A tyrosine in a surface loop, flanked by another tyrosine and an aspartate, sat at the centre of the site on the target, a CoA-binding domain-containing protein from Bacillota. The binder was a 72-residue minibinder. All structures and binding effects described here came from computation, and none was measured.

Target sequence: MDIIEKNKKEMLQKKIWAVVGATPDTEKFGYKIYKKLKNHNYTVYAVNPKYKEIEGDKVYDSLKNLPGKPDCVDMVVGPQISKQVLEEIKSLEISYVWFQPGTFDEEVIDKAEDYGLNIVYYDCVLVALDE

Starting binder: NKLTEPEYREVIRRLRNAIKPLNARNQALIHFVFFSKPSGGERARTLAEIERVKAIIRGLMDIRRRVIKAHQ

This is the structural model for those sequences.
């Protein structure tokens, strides 16, 4: 089995997710992912320093300020911010990261693999949840 | 035979240039599946193309990793 496919199956069986880049803008991936995960009975934290809430739900400004350690991070920010967030992921000992399209470059993937993270890339959690 | 620094940088550059348009294509295909919501055969063909592009990118990333490791 492909290691990315194995990671994908494992992540979908976890319970607690953080969406880094969640947004109240209903036209953006960050909103749709946040809502889709919540509608699939996961515990989902929204992380975005630009916003305070999404439809009444609290938005956190960082992963370290979450009320509990997530099992999985869904990355919905550009590659430069993704690199910064990976440092936080490593320090918080979070093990699973799903990179949405447009959130990584080769350096981001290298860093995630060097940190020993279980990653998914070139896949979309919205599509995976419809399967 | 170890690559010189310029040769190494050129190989990495060529790999990046091969990967970058495939990343863009895969992003566009995934966006199409989710936002345009194709159905039937079009959805199936698009998902298959996503997997094909993903496999090619994985192969190129594996080559890149080996080149980086050999150069260290």
């Amino acid at each position: 089995m492909d290691i990315i496919e194995k990671n994908k199956k494992e992540m979908l069986q976890k319970k607690i997710w953080a969406v880094v880049g969640a947004t109240p803008d209903t036209e953006k991936f960050g909103y749709k992912i946040y809502k889709k995960l919540k509608n699939h009975n996961y515990t989902v934290y929204a992380v975005n320093p630009k916003y305070k809430e999404i439809e009444g739900d609290k938005v956190y400004d960082s992963l370290k300020n979450l009320p509990g350690k997530p099992d999985c991070v869904d990355m919905v920010v550009g590659p430069q911010i993704s690199k910064q967030v990976l440092e936080e992921i490593k320090s918080l000992e979070i093990s699973y990261v799903w990179f949405q399209p447009g959130t990584f470059d080769e350096e981001v993937i290298d860093k995630a693999e060097d940190y020993g993270l279980n990653i998914v890339y070139y896949d979309c959690v919205l599509v995976a949840l419809d399967e | 035979n170890k690559l010189t620094e310029p040769e190494y940088r050129e190989v990495i550059r060529r790999l990046r240039n091969a990967i970058k348009p495939l990343n863009a294509r895969n992003q566009a295909l995934i966006h199409f599946v989710f936002f345009s919501k194709p159905s039937g055969g079009e959805r199936a063909r698009t998902l298959a193309e996503i997997e094909r592009v993903k496999a090619i990118i994985r192969g190129l990333m594996d080559i890149r990793r080996r080149v980086i490791k050999a150069h260290q």

That tyrosine, target Tyr122, lay against Asn23 and Asn26 of binder helix 1 and Lys54 and Ile57 of helix 2. Helix 1 continued across a largely hydrophobic patch around target Phe29, Pro101 and Leu126, while helix 2 offered basic side chains to target Asp2, Asp110, Glu113 and Asp123. Each design was made from and compared with the best so far, called the parent.

The first design changed Arg58 to Tyr in helix 2, and its predicted binding resembled that of the parent. Arginine had formed a salt bridge with target Asp2. Tyrosine instead packed against target Met1, Ile4, Tyr121 and Tyr122 and hydrogen-bonded to the Tyr121 backbone, while binder Asn26 lost its hydrogen bond to the Tyr122 backbone. Gains and losses apparently cancelled, and the starting binder remained the parent.

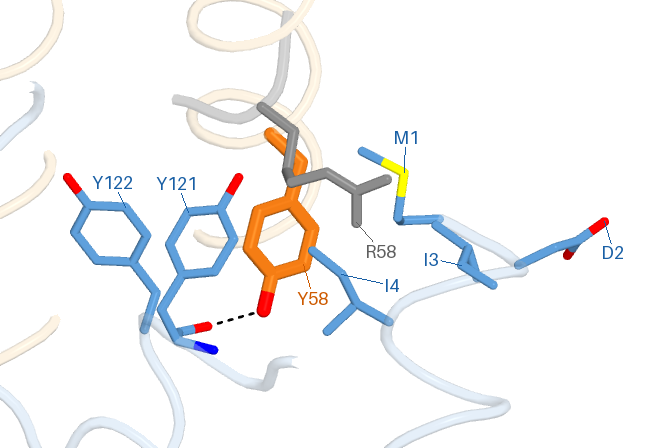
Arg58 to Tyr near target Asp2, Ile4, Tyr121 and Tyr122, with the old side chain gray, the new one orange and target residues blue. These views use one predicted model apiece and draw its polar contacts as dashes; some don't hold up in repeat predictions, and the text doesn't count them.

Changing Phe34 to Tyr in helix 1 made no real difference to computed binding. Phenylalanine had rested on target Lys32 and Leu126. Tyrosine kept Leu126, exchanged Lys32 for Phe29 and Val127, and hydrogen-bonded to the Val127 backbone. That bond may only have repaid the cost of taking a hydroxyl out of water. The change was not kept.

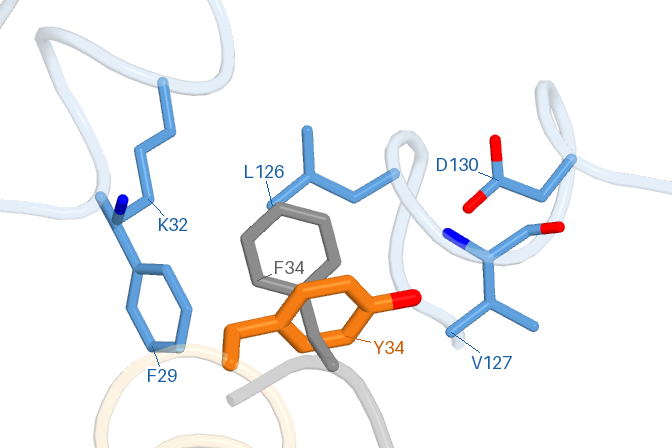
Phe34 to Tyr among target Phe29, Lys32, Leu126 and Val127.

With Asn23 changed to Tyr in helix 1, the binder was predicted to associate about as readily as the parent. The larger side chain left target Tyr122 for Phe104, and binder Ile19 and Met61 both lost touch with target Glu106, although Met61 reached Tyr121. Packing seemed merely to have been redistributed, and Asn23 stayed.

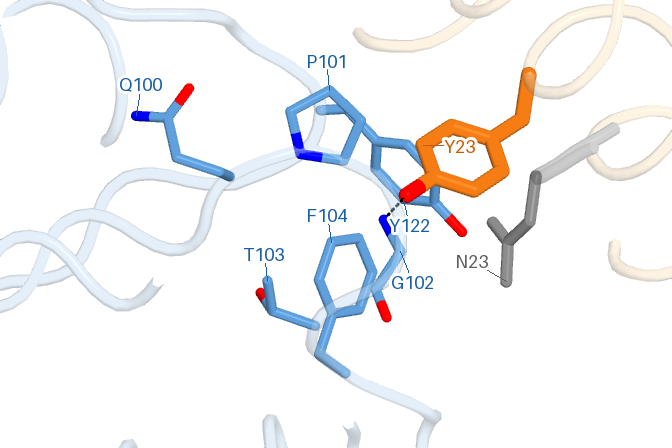
Asn23 to Tyr beside target Pro101, Phe104 and Tyr122.

When Phe35 was changed to Ile in helix 1, modelled binding held steady. The ring had lain against target Phe29 and Lys32, whereas isoleucine found no lasting contact. This suggested that the ring's contacts contributed little in this parent, which was left as it was.

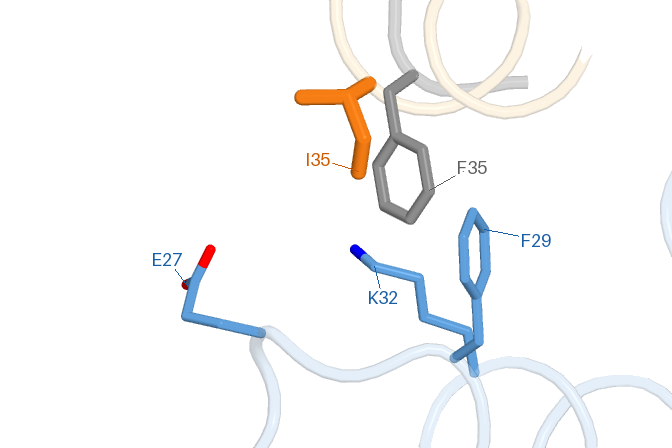
Phe35 to Ile near target Glu27, Phe29 and Lys32.

Introduced together into helix 1, Lys20 to Val and Gln27 to Lys were a predicted improvement. Position 20 had no stable contact before or after. Gln27 had touched target Pro101, and lysine reached Phe29 as well, plausibly because its long methylene chain could lie along nonpolar rings. Binder Ile30 also gained contact with Phe29. Neither change was tested alone, so the credit could not be assigned, and both passed into the new parent.

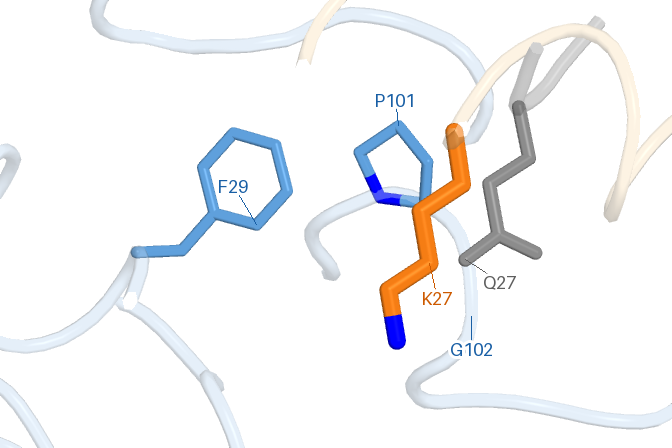
Gln27 to Lys beside target Phe29, Pro101 and Gly102.

Ile30 to Tyr, in helix 1, gave computed binding close to the parent's. Isoleucine had fitted against target Phe29, Pro101 and Cys124. Tyrosine held Pro101 and Cys124 but traded Phe29 for Val127, and binder Lys27 also slipped off Phe29. The patch appeared to accept a larger hydrophobic group without rewarding it, so Ile30 was retained.

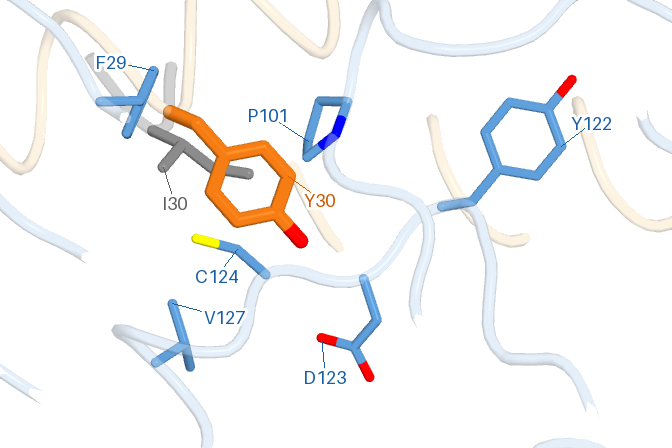
Ile30 to Tyr among target Phe29, Pro101, Cys124 and Val127.

The outcome of His31 to Met in helix 1 with Ile68 to Asp in helix 2 was a loss of predicted binding. Methionine touched target Phe29 as histidine had. Ile68 had only grazed target Asp110, and aspartate made no steady contact. Elsewhere, binder Ile30 came away from target Pro101 and binder Lys54 from Tyr122. A carboxylate near Asp110 could have been repelled, but the pairing left the cause unresolved. Both changes were dropped.

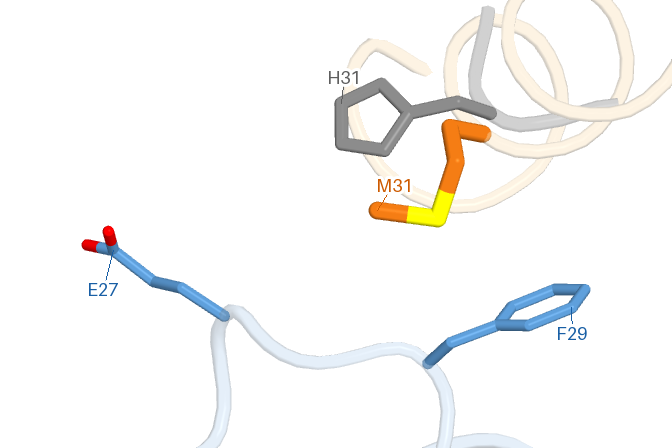
His31 to Met near target Glu27 and Phe29.

A design carrying Arg16 to Tyr in helix 1 and Lys54 to Arg in helix 2 was expected to bind as readily as the parent. Position 16 gave up a salt bridge with target Glu106 but packed against Asp105 and Glu106. Arg54 reproduced the lysine's contacts, lying on target Tyr122 and pairing with Asp123, still near the like charge of Lys8. Either basic residue seemed able to serve there. Neither change was carried forward.

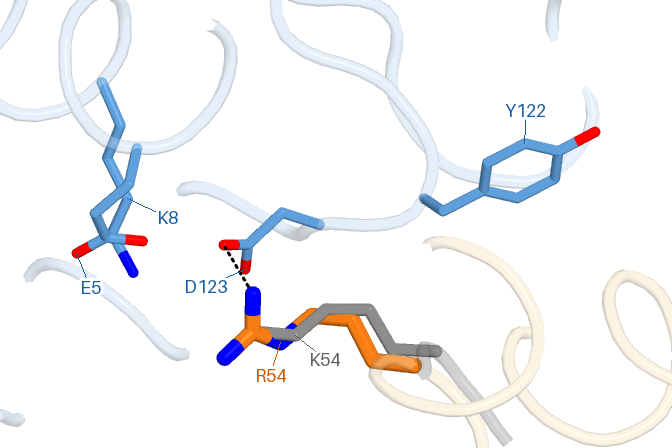
Lys54 to Arg beside target Lys8, Tyr122 and Asp123.

When Arg58 was changed to Asp, predicted binding declined. Arginine had paired with target Asp2 and leaned on Ile4, while the short aspartate touched only Tyr122. Reversing the charge removed a salt bridge and probably added repulsion from target Asp2, Glu5 and Asp123. The parent stood.

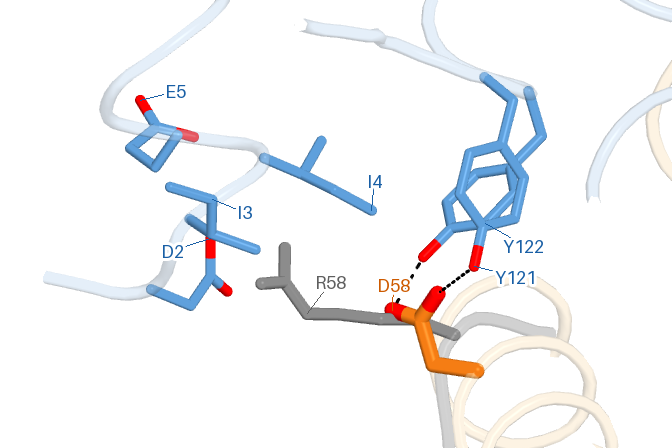
Arg58 to Asp near target Asp2, Ile4, Glu5 and Tyr122.

Leu47 to Ser, in helix 2, was neutral for modelled binding. Leucine had just brushed target Val127, and the small, polar serine had no persistent contact. There was presumably little to lose at this edge of the interface, and the change was not adopted.

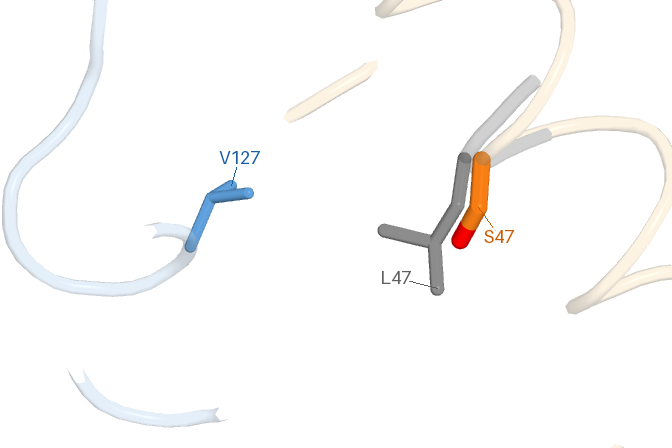
Leu47 to Ser near target Val127.

With Ile57 changed to Leu in helix 2, predicted binding far surpassed that of the parent. Both isomers packed against target Tyr122, so that contact alone did not explain the size of the gain. Nearby, binder Arg58 acquired a hydrogen bond to the target Tyr121 backbone and binder Met61 regained Glu106. Leucine branches farther from the backbone and suits a helix better, which may have helped this stretch settle against the loop. This design became the parent.

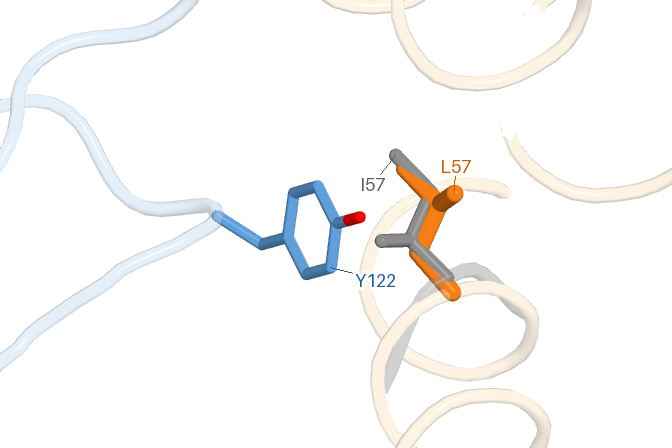
Ile57 to Leu against target Tyr122.

Arg58 to Tyr, now made alongside Leu57, brought a gain in computed binding. Arginine had formed salt bridges with target Asp2, Glu5 and Asp123. Tyrosine gave these up, kept the packing against Ile4 and Tyr122 and the hydrogen bond to the Tyr121 backbone, and added packing against Tyr121. This time binder Asn26 gained its hydrogen bond to the Tyr122 backbone, where in the first design it had lost it. The ring's value apparently depended on the changes adopted in between. Tyr58 was carried forward.

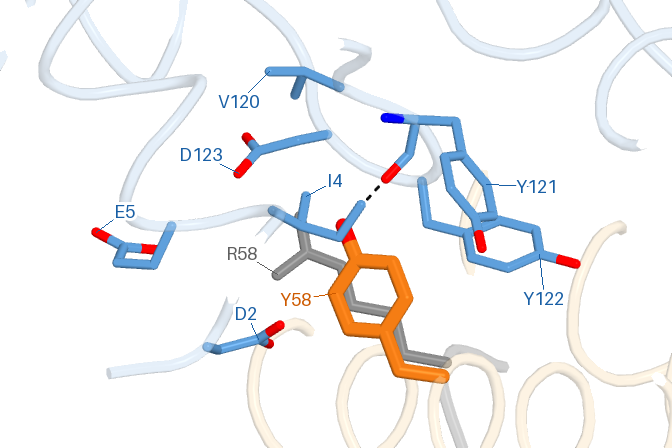
Arg58 to Tyr among target Asp2, Ile4, Glu5, Tyr121, Tyr122 and Asp123.

The design with Arg64 changed to Pro in helix 2 was predicted to associate far less readily than the parent. Arginine had lain along target Glu106 and paired with Asp110, whereas proline scarcely reached Glu106. Proline also lacks the amide hydrogen that a helix needs, and a distorted helix could explain why binder Asn23 and Asn26 lost contacts with target Tyr122. The effects of charge and backbone could not be separated. Arg64 stayed.

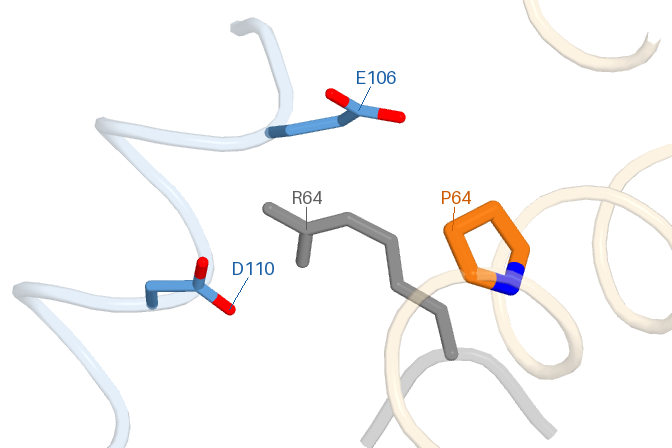
Arg64 to Pro near target Glu106 and Asp110.

When Ile30 was changed to Lys, modelled binding fell sharply. Isoleucine had sat against target Pro101 and Cys124, but the variant could not be placed reliably on the target, so its contacts were unknown. Since tyrosine had been tolerated here in an earlier parent, burying a charge was a likelier cause than added size. The change was discarded.

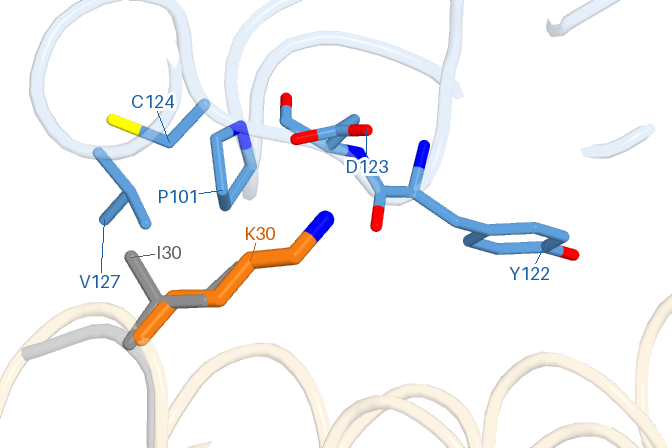
Ile30 to Lys, laid onto the parent's pose, near target Pro101, Cys124 and Val127.

Met61 to Lys, in helix 2, was a large setback for predicted binding. Methionine had nestled among target Glu106, Ile109, Tyr121 and Tyr122. Lysine abandoned that packing for a salt bridge with Glu113, the binder shifted, and its Arg65 lost a hydrogen bond to target Tyr121. Despite the surrounding acids, this spot seemed to call for a nonpolar side chain, and Met61 was kept.

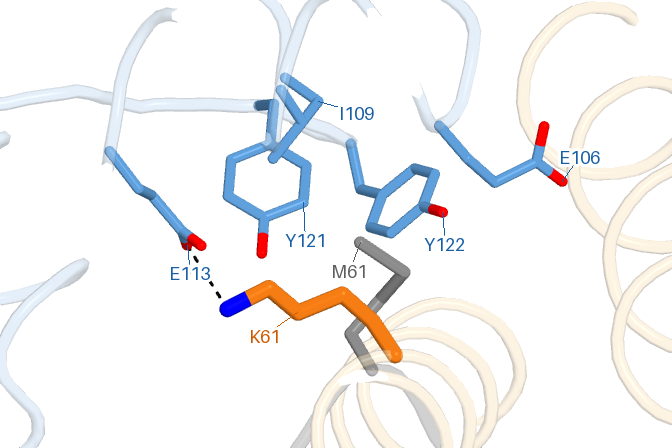
Met61 to Lys among target Glu106, Ile109, Glu113, Tyr121 and Tyr122.

Leu57 to Tyr gave computed binding that resembled the parent's. Leucine had touched only target Tyr122, and tyrosine extended to Phe104 and Tyr121 too. Helix 1 contacts rearranged, with the backbone of binder Leu22 gaining a hydrogen bond to target Tyr122 as Asn26 lost its own and Lys27 left target Pro101. The wider reach may have been offset by those losses. Leu57 remained.

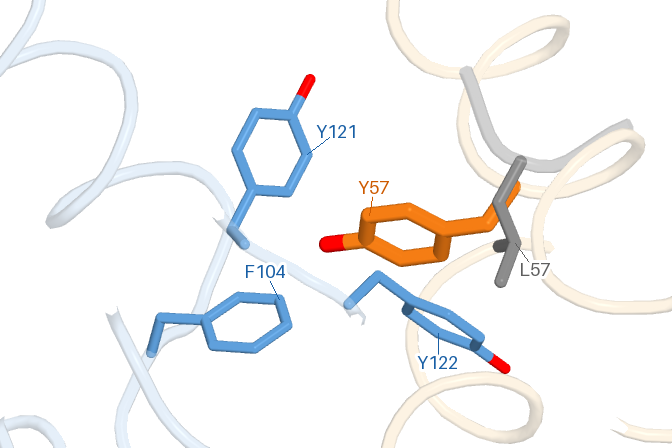
Leu57 to Tyr beside target Phe104, Tyr121 and Tyr122.

The outcome of Phe34 to Val was a gain in predicted binding. Valine kept target Leu126 and exchanged Lys32 for Phe29, while binder Asn26 added packing against target Tyr122 and binder Phe35 against Glu27. Tyrosine at position 34 had also reached Phe29 without benefit, albeit in another parent, so valine's compactness may have mattered more, perhaps by letting helix 1 seat better. The change was kept.

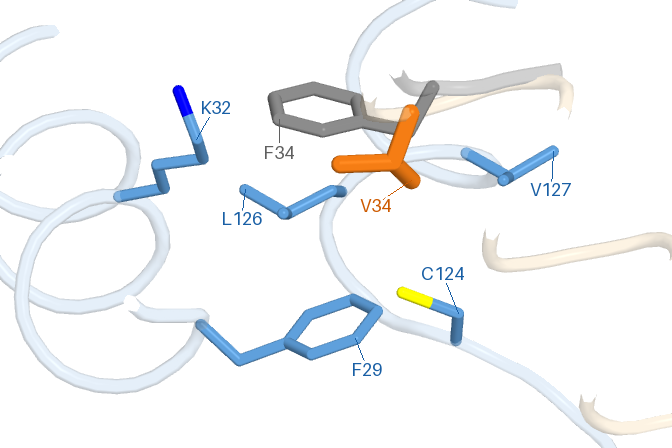
Phe34 to Val among target Phe29, Lys32, Leu126 and Val127.

The best design overall carried Lys20 to Val, Gln27 to Lys, Phe34 to Val, Ile57 to Leu and Arg58 to Tyr. It was predicted to bind far better than the starting binder, and its interface was modelled with confidence.

Final binder: NKLTEPEYREVIRRLRNAIVPLNARNKALIHFVVFSKPSGGERARTLAEIERVKAILYGLMDIRRRVIKAHQ

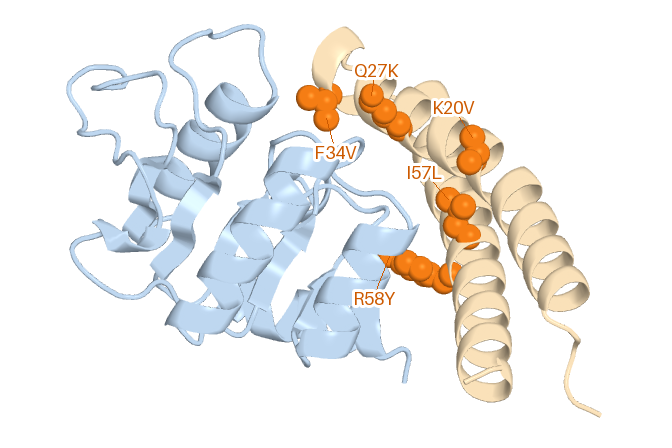
The whole final complex, with the target pale blue, the binder pale orange and the side chains that differ from the start shown as orange spheres.

Taken together, the predictions favored a binder that enclosed target Tyr121 and Tyr122 with uncharged side chains: leucine at 57, where tyrosine did about as well, tyrosine at 58 once the earlier changes were in place, and methionine at 61, with binder Asn26 hydrogen-bonding to the loop's backbone. Along helix 1 they favored a hydrophobic residue at 30 against target Pro101 and Cys124, and a compact one at 34 against Phe29 and Leu126. Binder Lys27 was supported only in company with Val20, and positions 35 and 47 tolerated smaller side chains.

Around that core, the favored designs kept basic residues at binder positions 54, 64 and 65, facing target Asp123, Asp110 and Glu113 respectively. The predictions argued against an acid at 58, against proline at 64 within helix 2, and against lysine at the packed positions 30 and 61, however acidic the neighbouring target surface.